Editing a nanobody against a bacterial DUF2017 protein

The target was a bacterial DUF2017 domain-containing protein: MELDEWLADTDALAALDAAYAAAWEATDSELLALCRDRMAMLLRHQPTLDSLTDDDRRELSAWPTSTTLTDVQRAALDFTEQYVVDVSSLTDAHADALRAHLDDSAFATFVNALLVIEQRMSLELVLGGVL

The binder began as this nanobody (VHH): QVQLVESGGGSVQPGGSLRLSCVVSGYTLRIVLRGWFRQVPGKGLEWVSGILSRIGITYYADSVKGRFTISQDNAKNTVYLQMNSLKPEDTAMYYCAALARPKGDLEYGPYWGKGTQVTVSS

Modelled complex:
């Protein structure tokens, strides 16, 4: 069963597409793209990985020790790492490090964007959107 | 391990109602999709309804729209299917399904219940 065929007969795909577009419009797109790409590396989302250069992949694999990432990028990647791997390991310190750079609205928008990206990526991984 | 257990099936007359439940238990799961599928003996599996669990969007097969309602109670790790205005063609084995990954596992996979029978006849 292909993702397009299964979801194309429902309102779910249209609603997900709308939520996805809205999340990217509401969030710093450069920051979100780094986190989307790291999420794809963790979850092995091949279509996203295929769009990365070898240099991008190498840098994101070593993000904790990167000298080229900004403080906000590192804080967002750290938050995203815990969010994806084990959300119970997210601490107030992870949130505070990111909130040092993002006001309340921007932080809430970023977290919502991670939820929407995970939702879309997970469906693509399991329901064969990459057939 | 992870267990999906359906309940609430049974026999009803046309026009009747049933409420199916599916409890997910075992390890903590990160669930991204919950749904119901059904199978008539000798036929393929048919998708019935689902919830995109991260963002809360519900959706339905055309054959059940307006008659069936899917909902979830995250505190109880339970998904429900309220089935109203039941028809003989709704007779099937109903399966609960989840697309999820266990805590500490980064690979999503499907999880299936063993099914609960719904029979609609006079």
């Amino acid at each position: 069963m292909e993702l397009d065929e299964w979801l194309a007969d429902t309102d779910a795909l249209a609603a997900l597409d709308a939520a996805y577009a809205a999340a990217w419009e509401a969030t710093d797109s450069e920051l979100l793209a780094l986190c989307r790409d790291r999420m794809a590396m963790l979850l092995r989302h091949q279509p996203t990985l295929d769009s990365l250069t070898d240099d991008d992949r190498r840098e994101l694999s070593a993000w904790p020790t990167s000298t080229t990432l900004t403080d906000v990028q590192r804080a967002a990647l750290d938050f995203t790492e815990q969010y994806v791997v084990d959300v119970s390991s997210l601490t107030d310190a992870h949130a505070d490090a990111l909130r040092a750079h993002l006001d309340d609205s921007a932080f809430a928008t970023f977290v919502n964007a991670l939820l929407v990206i995970e939702q879309r990526m997970s469906l693509e991984l399991v329901l064969g959107g990459v057939l | 391990q992870v267990q999906l257990v359906e309940s609430g099936g049974g026999s009803v007359q046309p026009g009747g109602s049933l409420r199916l439940s599916c409890v997910v238990s075992g390890y903590t799961l990160r669930i991204v999709l919950r749904g119901w599928f059904r199978q008539v003996p000798g036929k393929g599996l048919e998708w019935v309804s689902g919830i995109l669990s991260r963002i809360g969007i519900t959706y339905y097969a055309d054959s059940v729209k307006g008659r069936f309602t899917i909902s979830q109670d995250n505190a109880k790790n339970t998904v429900y299917l309220q089935m109203n205005s039941l028809k003989p063609e709704d007779t099937a084995m109903y399966y609960c399904a989840a697309l999820a990954r266990p805590k500490g596992d980064l690979e999503y996979g499907p999880y299936w219940g063993k099914g609960t029978q719904v029979t609609v006849s006079s």

The site was mostly helical. It combined the target's N-terminal region around W6 and A12, a stretch from Y83 to V87, nearby L43, and a helix carrying polar E118, Q119 and S122 among leucines and valines. In the starting complex, binder R30 and R101 formed salt bridges with target E118, while the backbones of CDR1 and CDR2 hydrogen-bonded to target Q119.

All structures and changes in binding came from prediction, not experiment. Numbering is sequential along each chain and follows no antibody scheme. Each candidate carried edits to the binder and was compared with the parent, the best design up to that point.

The first candidate, R30E/V32Q in CDR1, ranked lower than the parent. R30 had paired with target E118 and hydrogen-bonded to the backbone of target Y83, whereas E30 lost both interactions and sat near the like charge of target D86. Q32 added hydrogen bonds to target E118 and S122, but these may not have offset a charge reversal beside an acidic surface.

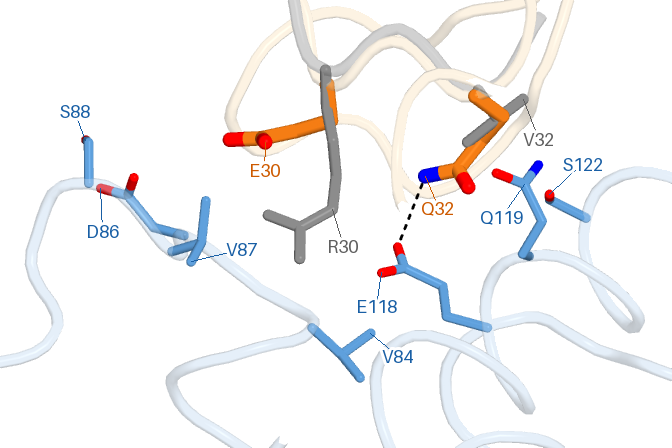
R30E and V32Q are shown near target D86, E118, Q119 and S122, with old side chains gray, new ones orange and target residues blue. Only one of the repeated predictions is pictured each time, with dashes for its possible hydrogen bonds; only those that persist from model to model count as bonds in the text.

R54G/I57V in CDR2 ranked about level, and the parent was kept. G54 gave up the arginine's side-chain contact with target E118 and Q119 but preserved the backbone hydrogen bond to the latter. V57 touched target A15 as isoleucine had. The long side chain at 54 therefore seemed dispensable.

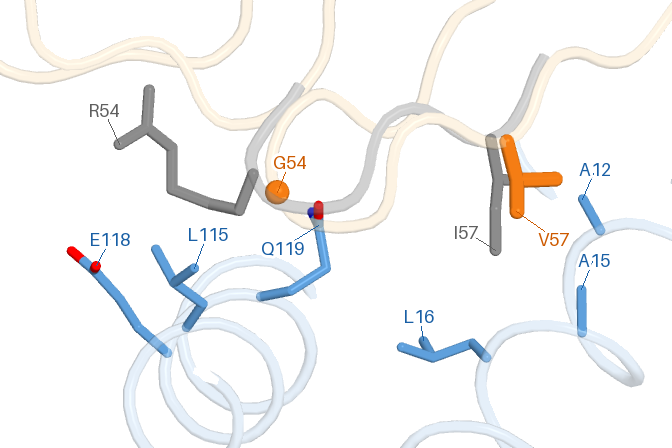
R54G and I57V are shown with target A15, E118 and Q119.

With V32W/L106F, the design ranked far lower. In the parent, V32 lay against target S122, and L106 in CDR3 against target L43. The candidate could not be placed reliably on the target, so its contacts were unknown. Crowding by either larger ring was a possible cause.

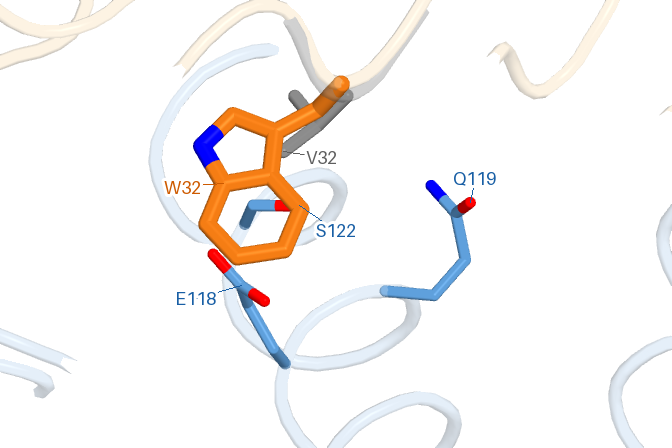
V32W is overlaid on the parent's pose beside target E118, Q119 and S122.

L99Y/K103E in CDR3 ranked higher and became the parent. L99 had met target V126 and L127, while Y99 kept the valine and reached target L3 and W6, spanning separate parts of the hydrophobic surface. K103 had rested against target D86; E103 brought a like charge there but gained a hydrogen bond to the backbone of target V87. The ring's reach, the new bond or both may have outweighed that repulsion.

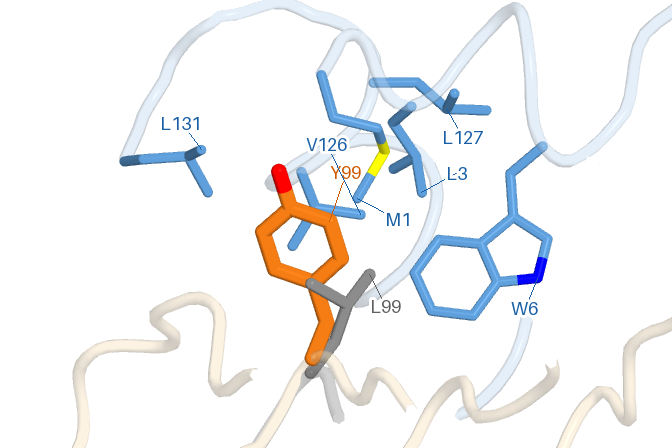
L99Y is shown among target L3, W6, V126 and L127.

Y59W/R101K left the ranking essentially unchanged and was not carried forward. In CDR2, W59 covered target W6, L7 and A12 much as tyrosine had, and hydrogen-bonded to the backbone of target W6. In CDR3, K101 lost the arginine's bond to the backbone of target V84 and found no lasting partner. Another large aromatic seemed acceptable at 59, although opposing effects of the two edits could have cancelled.

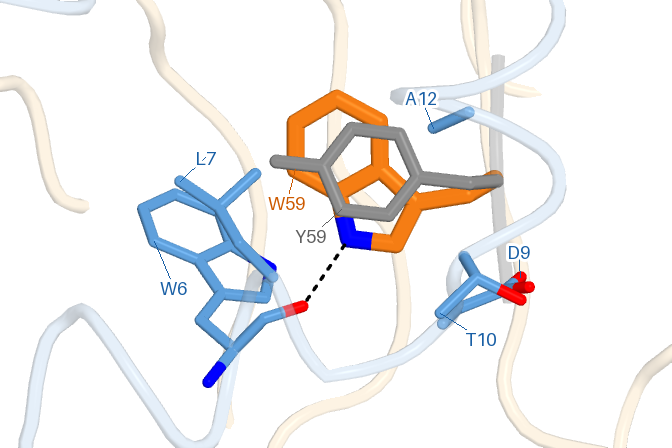
Y59W is shown beside target W6, L7, T10 and A12.

The candidate V32I/I57Y ranked higher, so both edits joined the parent. I32 reproduced the valine's contact with target S122 and its backbone bond to target Q119. I57 had touched target A12, A15 and L16; Y57 kept the alanines, left the leucine and hydrogen-bonded to target D11. A ring can cover small alanines while its hydroxyl reaches a polar neighbor, which might explain the gain, though neither edit was tested alone.

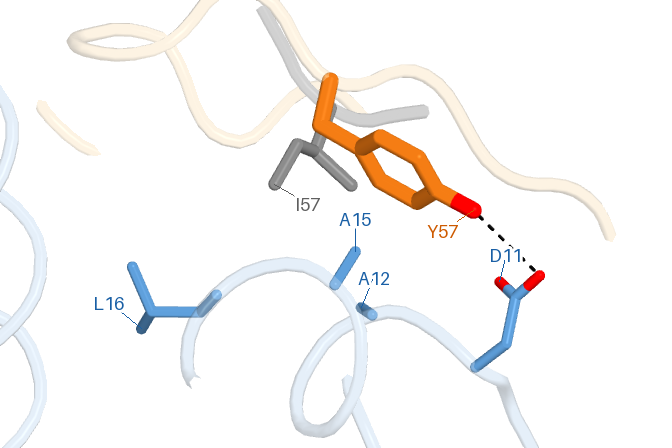
I57Y is shown with target D11, A12, A15 and L16.

R34K/R101F/G104F ranked lower. Binder position 34 only grazed target W6 with either side chain. F101 exchanged the hydrogen bond to the backbone of target V84 for contact with target L43, S122 and L125. F104 lost the glycine's main-chain bond to target V85 and made no consistent contact. The added hydrophobic surface apparently did not replace the bonds that tied CDR3 to the target's backbone.

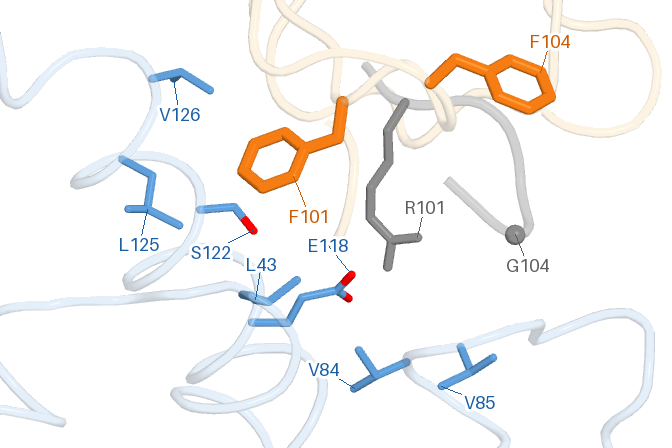
R101F and G104F are shown near target L43, V84, V85, S122 and L125.

L52I/Y99D came out far lower in the ranking. L52 in CDR2 had sat against target A12 and Q119, but I52 merely brushed target L7 and L123. D99 kept target V126 and lost target L3, placing a charge on a nonpolar patch, where shedding water is probably costly. The binder also shifted, losing the bond from its I32 backbone to target Q119 and the contacts of framework F37 with target M1 and W6.

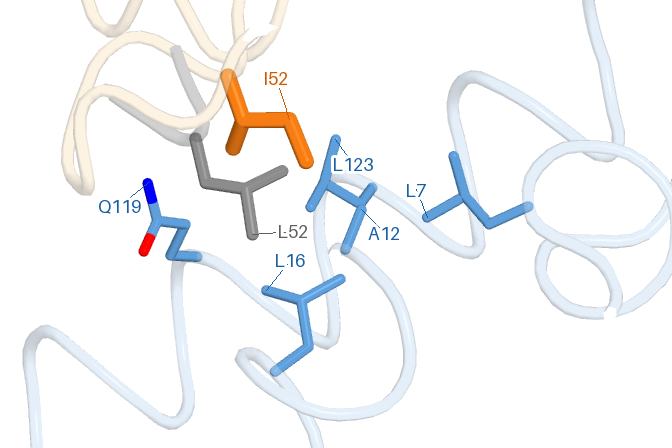
L52I is shown among target L7, A12, Q119 and L123.

Y59D/E103H also ranked far lower. Y59 had lain across target W6, L7, T10 and A12 and bonded to the backbone of target W6, whereas the short aspartate scarcely reached this surface. H103 removed the like charge beside target D86 but lost the bond to the backbone of target V87. Loss of the aromatic cover was a plausible cause, though either edit could have contributed.

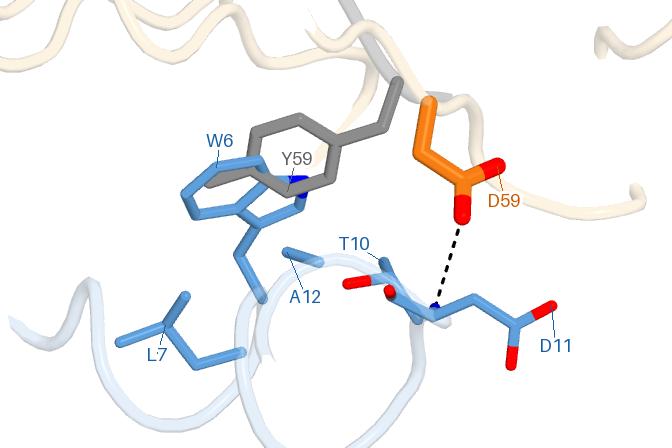
Y59D is shown with target W6, L7, T10 and A12.

Replacing two tyrosines, in Y57V/Y108L, ranked the design far lower. V57 still met target A12 and A15 but no longer bonded to target D11. In CDR3, Y108 had stretched over target S122, L125 and V126, and L108 reached only the last of these. Since valine at 57 had earlier been tolerated in place of isoleucine, the size of the drop suggested a role for the ring at 108.

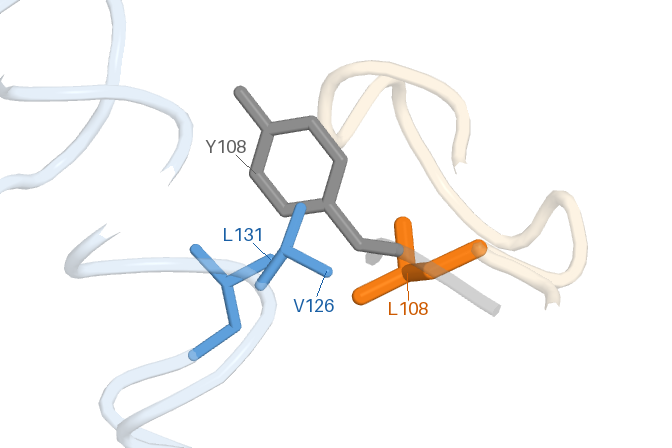
Y108L is shown near target V126 and L131, with the old binder overlaid on the new pose.

L52F/Y99F ranked far lower than the parent. F52 kept the leucine's partners and added target L7, L16 and L123, yet neighboring binder S53 lost its backbone bond to target Q119. F99, lacking only the hydroxyl, lost target L3. The ring at 52 may have displaced CDR2, or the hydroxyl at 99 may have mattered; wider contact at one position did not ensure a better design.

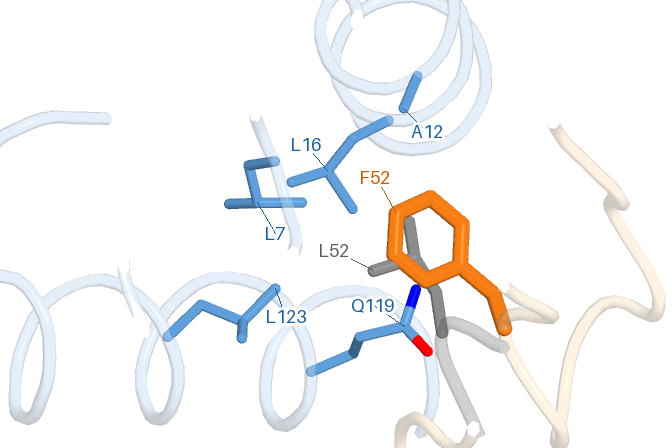
L52F is shown among target L7, A12, L16, Q119 and L123.

For Y59V/A97I, the rank was again far lower. V59 still touched target W6, T10 and A12 but lost target L7 and the tyrosine's hydrogen bond. In CDR3, A97 had contacted target W6, whereas I97 had no stable contact, and binder F37 also came away from that tryptophan. Hydrophobicity alone seemed insufficient here without the appropriate shape.

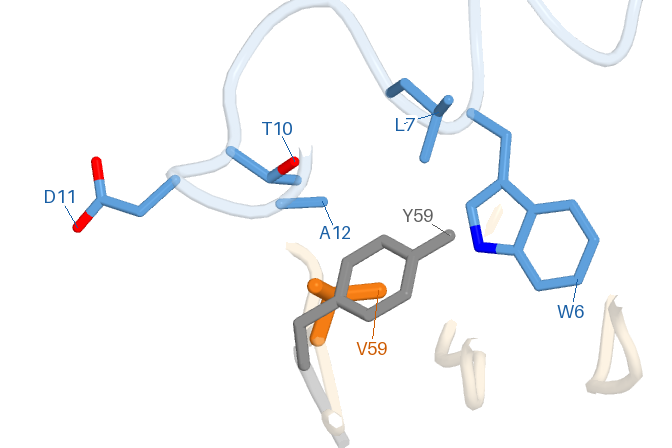
Y59V is shown beside target W6, L7, T10 and A12.

Y99H/L106E ranked far lower as well. Y99 had contacted target L3 and V126, and L106 had contacted target L43. No dependable complex emerged for the candidate, so new contacts could not explain the result. Both edits put more polar groups where the parent met hydrophobic residues, which may have been unfavorable.

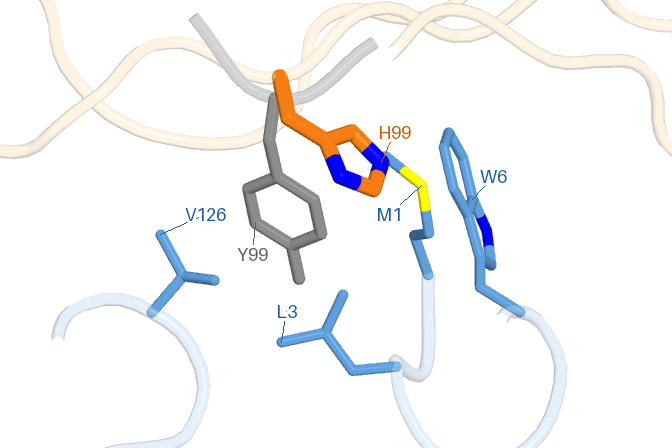
Y99H is overlaid on the parent's pose near target L3, W6 and V126.

The candidate L33M/L106I ranked lower. M33 in CDR1 retained the leucine's contacts with target L3, W6 and L123 and added target L7. I106 retained target L43 and added target R44, while binder E103 lost its packing against target D86. These small differences did not explain the decline.

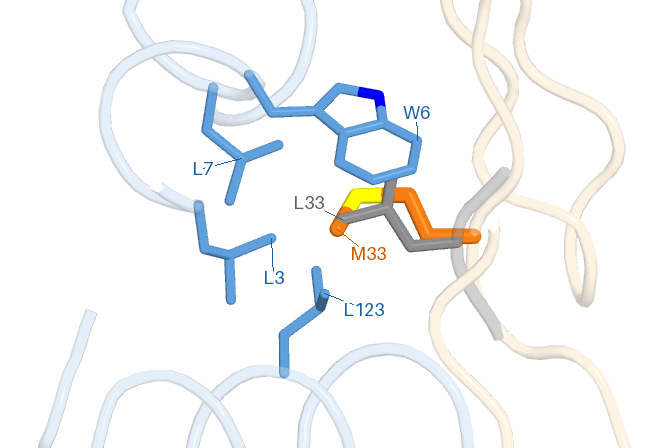
L33M is shown with target L3, W6, L7 and L123.

R34A/R54Q/P110L ranked higher and was carried forward. Q54 kept the backbone bond to target Q119 and traded the arginine's contact with target E118 for contact with target L115 and a hydrogen bond to target Y83. Binder position 34 still only skimmed target W6, and 110 had no regular partner before or after. Elsewhere, binder R101 gained a salt bridge with target E118, while Y57 lost its bond to target D11. Glutamine offered the most direct explanation, but the other edits could have helped by changing loop shape.

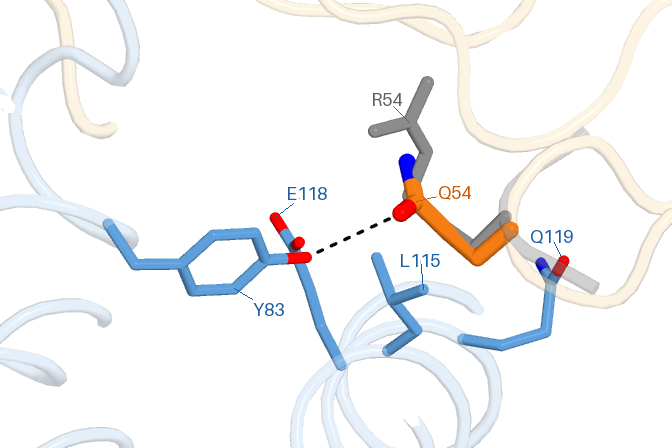
R54Q is shown beside target Y83, L115, E118 and Q119.

The best design overall carried V32I/R34A/R54Q/I57Y/L99Y/K103E/P110L. It ranked far higher than the start, and its interface was predicted with confidence.

Its sequence was: QVQLVESGGGSVQPGGSLRLSCVVSGYTLRIILAGWFRQVPGKGLEWVSGILSQIGYTYYADSVKGRFTISQDNAKNTVYLQMNSLKPEDTAMYYCAAYARPEGDLEYGLYWGKGTQVTVSS

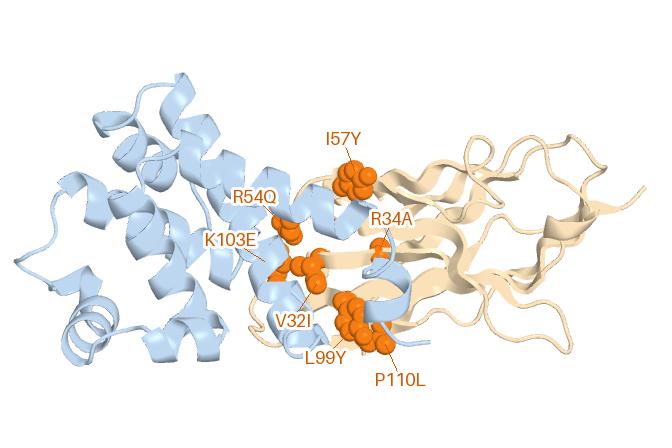
The whole final complex is shown with the target pale blue, the binder pale orange and the side chains that differ from the start as orange spheres.

Taken together, the predictions favored aromatic cover of this target's hydrophobic surface. On the binder, that meant tyrosine at 99 between target L3, W6 and V126, tyrosine or perhaps tryptophan at 59 beside target W6, tyrosine at 57 over target A12 and A15, and tyrosine at 108 along the helix bearing target S122 and V126. Around these rings, they favored medium-sized aliphatic side chains: isoleucine or valine at 32, and leucine at 33, 52 and 106.

The favored polar arrangement placed binder arginines 30 and 101 against target E118 and kept backbone bonds from CDR1 and CDR2 to target Q119. Binder R101, E103 and G104 held the target's backbone between V84 and V87, and neutral glutamine suited position 54. Because edits were always combined, the rules for single positions remained inferences. Within that limit, the predictions argued against acidic residues at binder positions 30, 59, 99 and 106, bulky rings at 32, 52, 101, 104 and 106, smaller side chains at 59 and 108, and even close substitutes for the tyrosine at 99.